# Mutating a minibinder against an iron-sulfur cluster binding protein

The target is an iron-sulfur cluster binding protein from Synechococcales.

Target sequence: MKRRLTIHFPRETVHHPITYRLAVDFDIAAKILRAQIAPNQSGTMVVELSGDIDELDAAEQWLEDLGLGLDRAPGEIRIDRSRCVDCGICASVCPSGALRSRPPAWRLEFRAQHCLVCEQCIPSCPVDAIDLVLEAR

Starting binder sequence: NHRIRRLMRRFRRKFLQTEAHLFREFLFAQNNSDSGRMRRYYFEDYMHQIDKLYSNYYRFMDKLAARL

The two are predicted to dock like this:
């Protein structure tokens, strides 16, 4: 069974080597798809976990018990086209190519179907054109 | 064209912040990697991201400078 999670590390927890513990304590293979540290020194990691369903459930509880935030619900990246100036900085940090800028027009393209919702693009935008929109409460 | 120069300074600042952020992300991924293969993967990915960042930044800055 495979699960994709976004794991939020509060500032004091960014040094925890969770992939080792997932492997040895839960028999879960963890593939780090993306990792980032925010300016406040908190961290975010997008992982793909492979293991048995019961071990995955136990591991997710263990991660929460460590004080880590888990995000399983999809949000959507939204781009305000009226603010965007097509500089391409966000495409440089996009791990999946969902955001891309190609010749000859260099107009920023967003292919939502490829988006991992890792949020790396948001702080990179010089004109603050990119937001995360969560599902309605 | 003081508007263009002001915009160029804003983008330079964000570029430097983004560059530093990418380096910190790379270090975080290295700290959480459990094999040399994965560490090499993240290093190559980081180098690719940095190359794209520099290319996009200078292309955009040249576009702005041409308007001065």
């Amino acid at each position: 069974m495979k699960r994709r999670l976004t794991i939020h590390f509060p500032r004091e927890t960014v040094h925890h080597p969770i992939t080792y513990r997932l492997a040895v304590d839960f028999d879960i293979a963890a593939k780090i798809l993306r990792a980032q540290i925010a300016p406040n020194q908190s961290g975010t990691m997008v992982v793909e976990l492979s293991g048995d369903i019961d071990e995955l459930d136990a591991a997710e509880q263990w991660l929460e018990d460590l004080g880590l935030g888990l995000d399983r619900a999809p949000g959507e990246i939204r781009i305000d086209r009226s603010r965007c100036v097509d500089c391409g900085i966000c495409a440089s940090v996009c791990p999946s190519g969902a955001l891309r800028s190609r010749p000859p027009a260099w107009r920023l393209e967003f292919r939502a179907q490829h988006c991992l919702v890792c949020e790396q693009c948001i702080p990179s935008c010089p004109v603050d054109a990119i937001d995360l929109v969560l599902e309605a409460r | 064209n003081h508007r263009i120069r002001r915009l160029m300074r804003r983008f330079r600042r964000k570029f430097l912040q983004t560059e530093a952020h990418l380096f910190r992300e790379f270090l975080f991924a290295q700290n959480n990697s459990d094999s040399g293969r994965m560490r090499r993967y993240y290093f190559e990915d980081y180098m690719h991201q940095i190359d794209k960042l520099y290319s996009n930044y200078y292309r955009f800055m040249d576009k702005l400078a041409a308007r001065l």

All structures and outcomes here are computed, not measured: each effect is judged from the interface of a predicted complex.

1. What does F11A do in the binder's first helix? Predicted affinity falls sharply. F11 rests against the target's loop residues V85, C87 and P126, and the mutant cannot be placed reliably on the target. A lone methyl group is probably too small to cover this nonpolar patch.

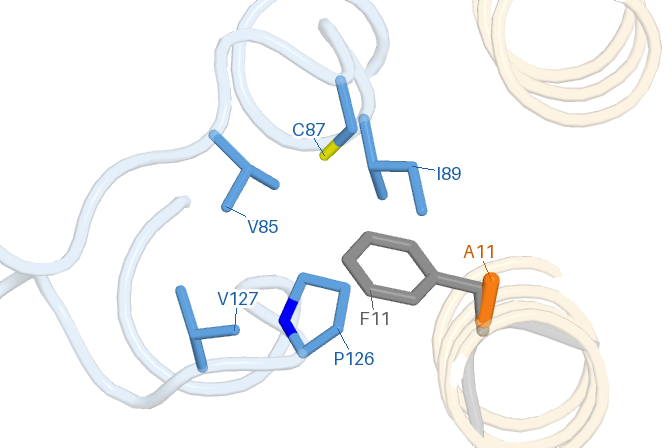
F11A laid onto the parent's pose, with the old side chain gray, the new one orange, and target residues V85, C87, I89, P126 and V127 blue. Only one of the repeated predictions is pictured each time, with dashes for its possible hydrogen bonds; the text counts only contacts that most of the models share.

2. How does a long, charged side chain fare there, in F11R? It too is strongly disfavored by the calculation, and no dependable binding mode emerges. Arginine has plenty of bulk, so the likely trouble is placing a charge against nonpolar groups. The starting design remains the parent.

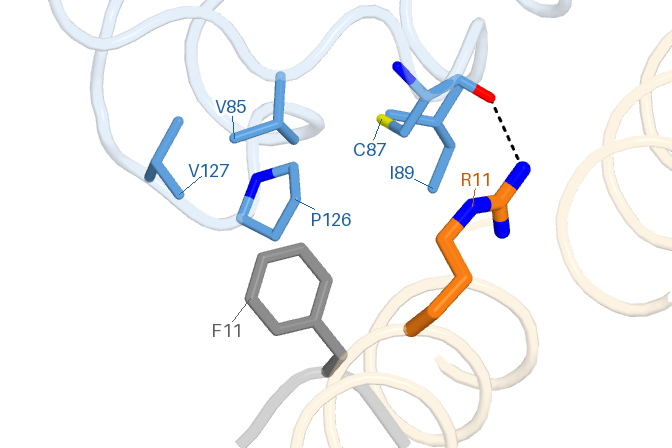
F11R beside target residues V85, C87, I89, P126 and V127.

3. What follows from Q49Y, in the second helix? The modelled interface improves, and this mutant becomes the parent. Q49 hydrogen-bonds to target R34, whereas tyrosine lies against target C94 and P95 and bonds to the P95 backbone. A ring with a polar tip may suit this loop by offering packing and hydrogen bonding together. The gain comes even though binder T18 and L53 lose touch with target I89.

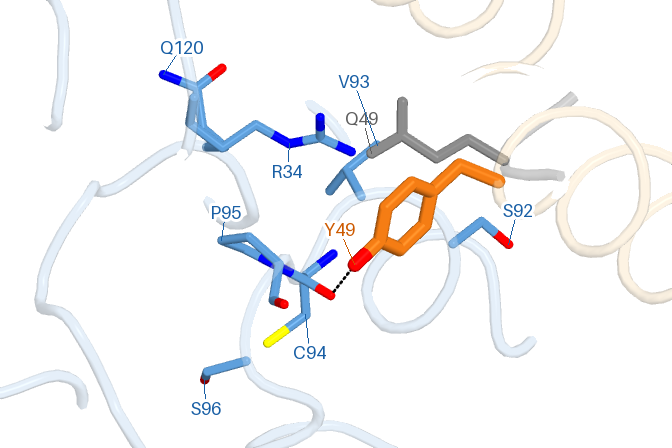
Q49Y among target residues including R34, S92, C94 and P95.

4. What if F11L is paired with R59W, in the second helix? Predicted affinity is essentially unchanged, and neither mutation is kept. L11 retains target C87 and I89 but gives up V85, P126 and V127, while W59 meets target W106 as arginine does. Elsewhere, binder T18 regains target I89. The mutations could each be neutral, or their effects could cancel.

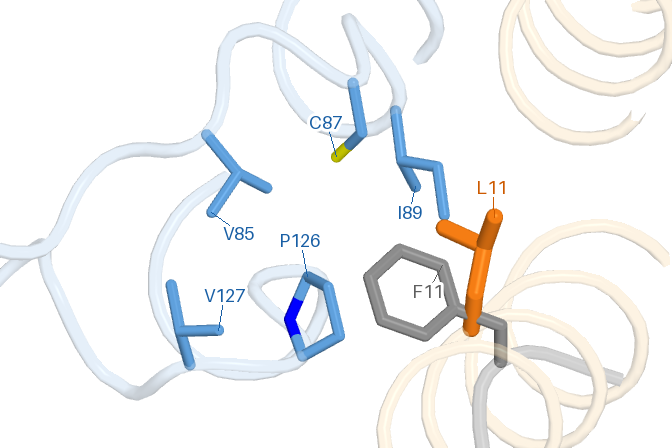
F11L with target residues V85, C87, I89, P126 and V127.

5. How does the interface respond to F60H, late in the second helix? The result is a predicted loss. F60 covers target V85 and C87, and with histidine the binder's placement becomes uncertain. The smaller, more polar ring is presumably a poorer match for this hydrophobic surface.

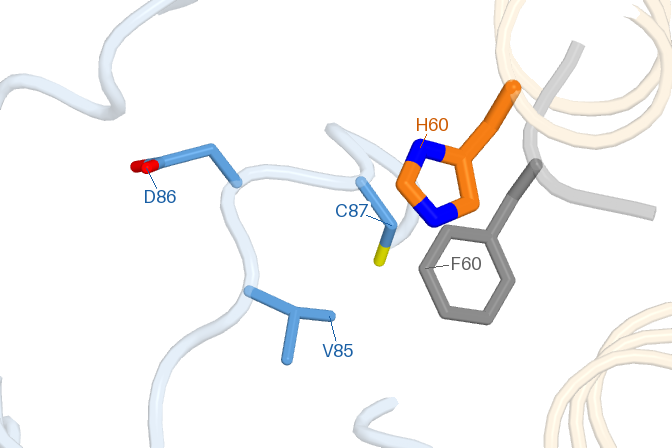
F60H next to target residues V85, D86 and C87.

6. What is the effect of R10W, in the first helix? Predicted affinity decreases. R10 forms a salt bridge with target D128 and a hydrogen bond to the backbone of target P126. Tryptophan makes neither and only grazes P126, which suggests that this site rewards polar pairing over bulk.

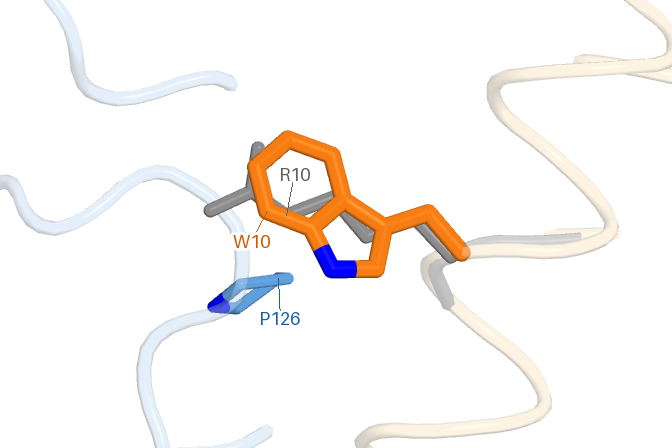
R10W near target P126, with the parent laid onto the mutant's pose.

7. What happens when K52I puts a branched, nonpolar residue in the second helix? Predicted affinity rises, and I52 joins Y49 in the parent. Lysine's hydrogen bond to the backbone of target A91 disappears, but contact with target S92 remains. Binder Y49 shifts from target P95 toward S92, and binder T18 returns to target I89. Isoleucine may cover S92 without the cost of partly burying a charge, though the contacts alone do not settle this.

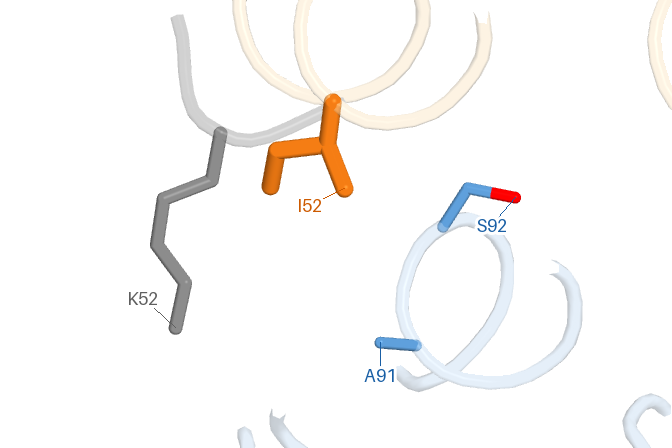
K52I alongside target residues A91 and S92.

8. How does leucine compare with tyrosine in Y49L? It is disfavored by the calculation. Both side chains touch target S92, but in this parent Y49 also hydrogen-bonds to the backbone of target C94. Leucine's side chain has no polar group to do so, a plausible reason for the loss.

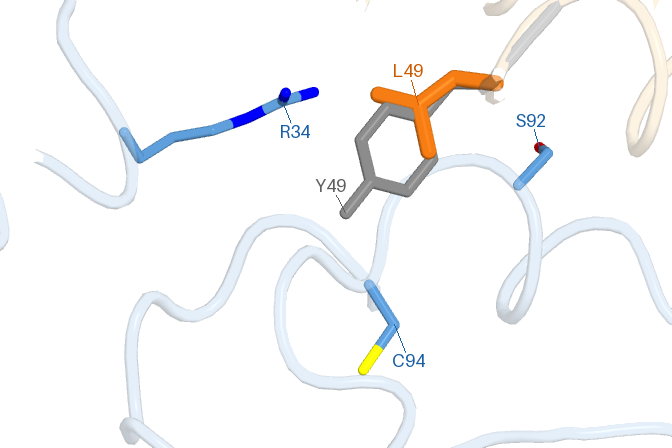
Y49L with target residues R34, S92 and C94, the parent laid onto the mutant's pose.

9. What does F11R do now that Y49 and I52 are present? It again brings a large predicted loss. Here F11 sits against target C87 and I89, and the arginine mutant yields no trustworthy complex. The changes on the other helix apparently leave this patch no more tolerant of a charge.

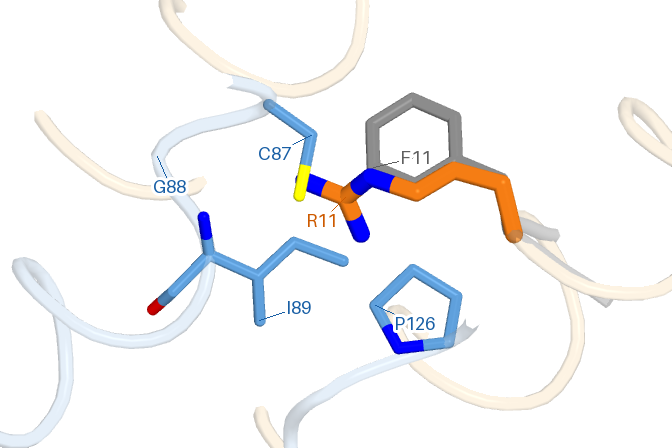
F11R laid onto the parent's pose, with target residues C87, G88, I89 and P126.

10. What comes of K14M, which removes a charge from the first helix? The modelled interface deteriorates. K14 runs along target S124, C125 and P126 and donates a hydrogen bond to the P123 backbone, while methionine keeps only P126. The amino group seems to anchor the side chain along this loop. New bonds from binder R59 to the backbone of target D86 and C87 do not make up the difference.

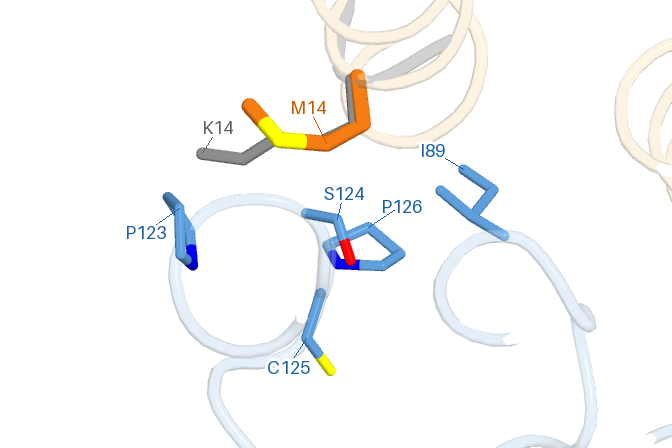
K14M with target residues I89 and P123 through P126, the parent laid onto the mutant's pose.

11. What about L22W, midway along the first helix? Predicted affinity falls steeply. L22 meets target V93, a helix residue, in a simple hydrophobic pairing. The mutant has no reliable docked arrangement to inspect, but the much larger indole probably does not fit.

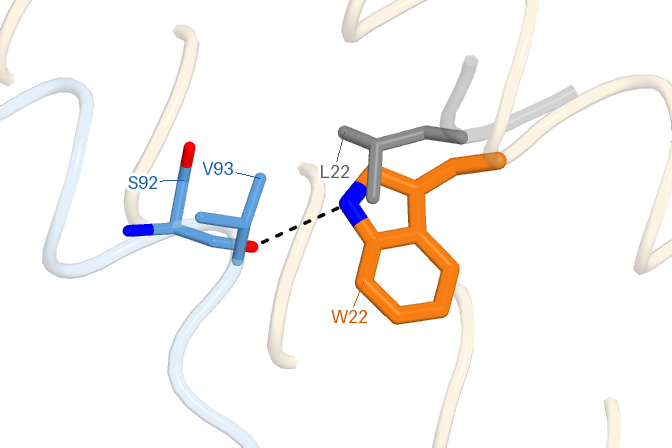
L22W facing target residues S92 and V93.

12. How do E25L and Y49H, one in each helix, fare together? They give a large predicted gain, and both are carried forward. E25, salt-bridged to target R34 in the starting design, only brushes target Q120 in the parent, whereas L25 lies against the target's strand residues L33 and R34. H49 stays on target S92 and hydrogen-bonds to its backbone in place of that of C94. Trading an underused charge for nonpolar packing may help, but neither mutation is tested alone, so the credit belongs to the pair.

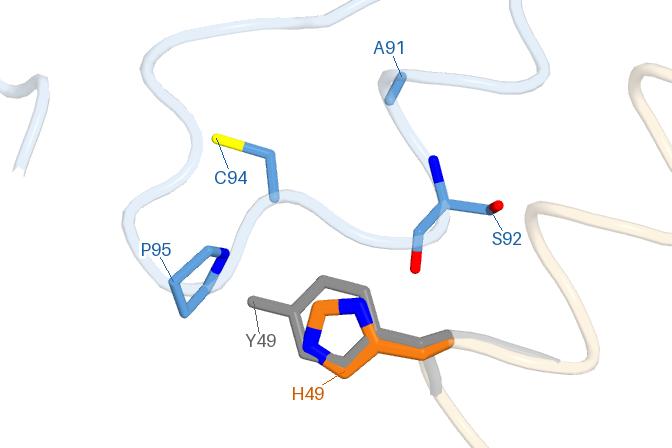
Y49H with target residues A91, S92, C94 and P95, the parent laid onto the mutant's pose.

13. What does exchanging one positive residue for another do in R10K? Predicted affinity holds about level, and the parent keeps R10. Lysine preserves the hydrogen bond to the backbone of target P126 but lacks the salt bridge to target D128. Taken with R10W, this suggests that the backbone bond or the charge itself matters more than that particular bridge.

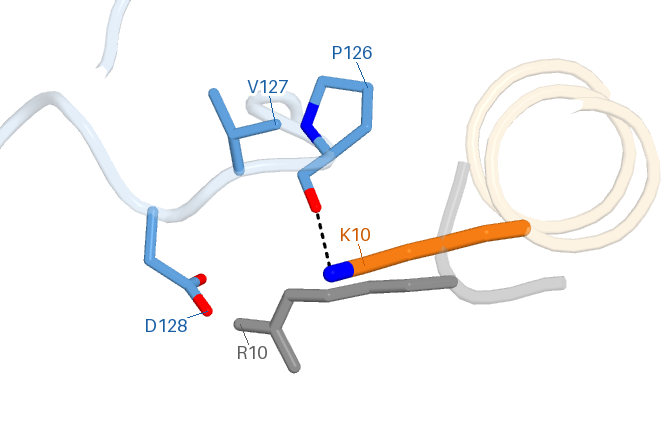
R10K beside target residues P126, V127 and D128.

14. What if F11L comes with L53F, in the second helix? The modelled interface deteriorates badly. L11 holds target C87 and P126 but loses V85 and V127, and F53 touches target I89 and S92 just as leucine does. Nearby, binder H49 loses both its hydrogen bond and its packing with target S92. Because F11L is tolerated in mutant 4, crowding by F53 is a reasonable suspect, although the backgrounds differ and neither mutation is isolated.

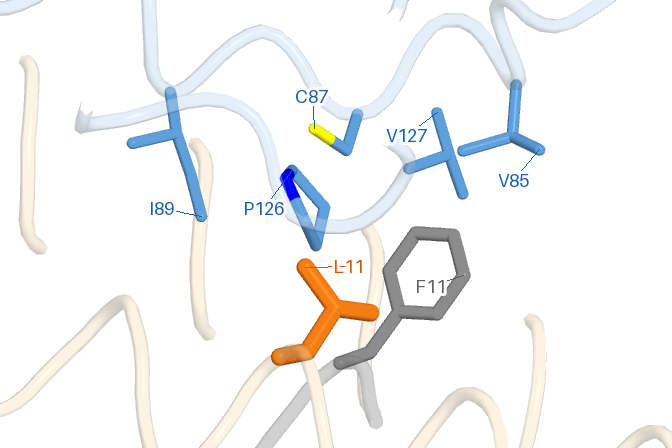
F11L among target residues V85, C87, I89, P126 and V127.

15. How does a compact, branched side chain perform in F11V? It is favored by the calculation and enters the parent. Of target V85, C87, P126 and V127, valine keeps only P126, while binder K14 picks up target S124 and binder F60 picks up target D86. These contacts do not fully explain the gain. Valine may supply nonpolar bulk that alanine lacks while letting its neighbors settle closer to the target.

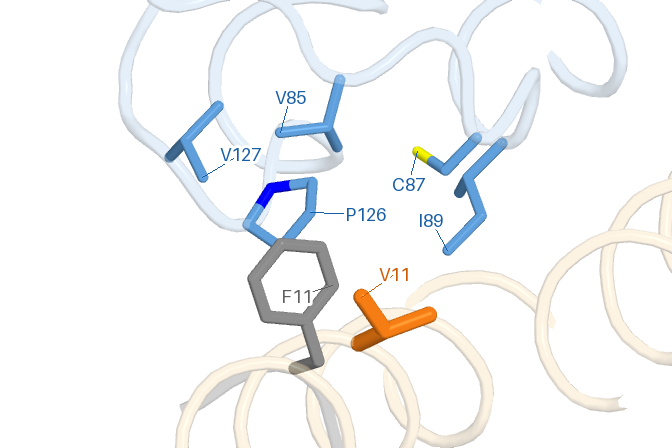
F11V with target residues V85, C87, I89, P126 and V127.

16. What is the effect of T18N, in the first helix? The calculation shows no real preference, so T18 stays. Threonine touches target I89, and asparagine also reaches target V93 and S124, while binder H21 loses its packing against target Q120. The wider reach may be offset by the cost of shielding a polar amide from water.

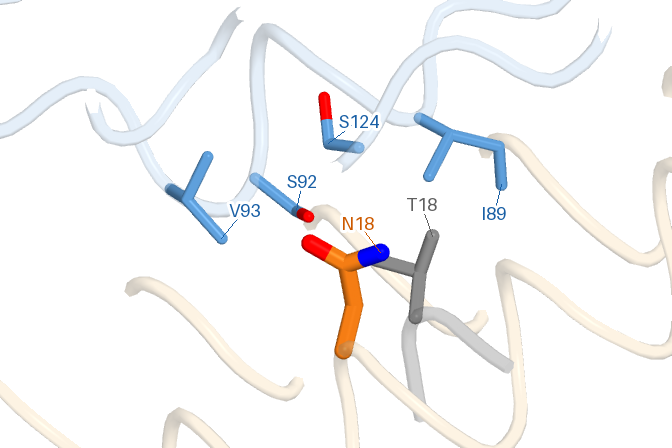
T18N amid target residues I89, S92, V93 and S124.

The best design overall is mutant 15, with a large predicted gain over the start. It carries F11V, E25L, Q49H (by way of tyrosine) and K52I.

Final binder sequence: NHRIRRLMRRVRRKFLQTEAHLFRLFLFAQNNSDSGRMRRYYFEDYMHHIDILYSNYYRFMDKLAARL

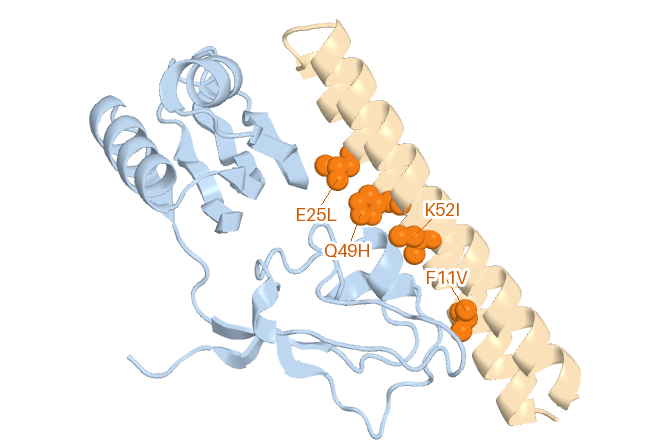
The whole final complex, with the target pale blue, the binder pale orange, and side chains that differ from the start as orange spheres.

What, then, does this target want from a binder? Along the target's stretch from P123 to D128, the predictions favor positive side chains that hydrogen-bond to its backbone: arginine or lysine at binder position 10, and lysine at 14. Its nonpolar surfaces are best matched by hydrophobic residues of suitable size, with binder V11 on target P126, binder F60 on target V85 and C87, and binder L22 on target V93. Around target S92, the predictions favor isoleucine at binder position 52, the existing leucine at 53, and a polar ring at 49 that can bond to the target's backbone. The best combination pairs binder H49 with L25, which covers target L33 and R34.

The predictions disfavor alanine or arginine at binder position 11, histidine at 60, tryptophan at 22, and the pairing of L11 with F53, as well as replacements that give up the backbone hydrogen bonds at 10, 14 and 49. Touching more target residues is no guarantee of higher predicted affinity, as positions 11 and 18 show.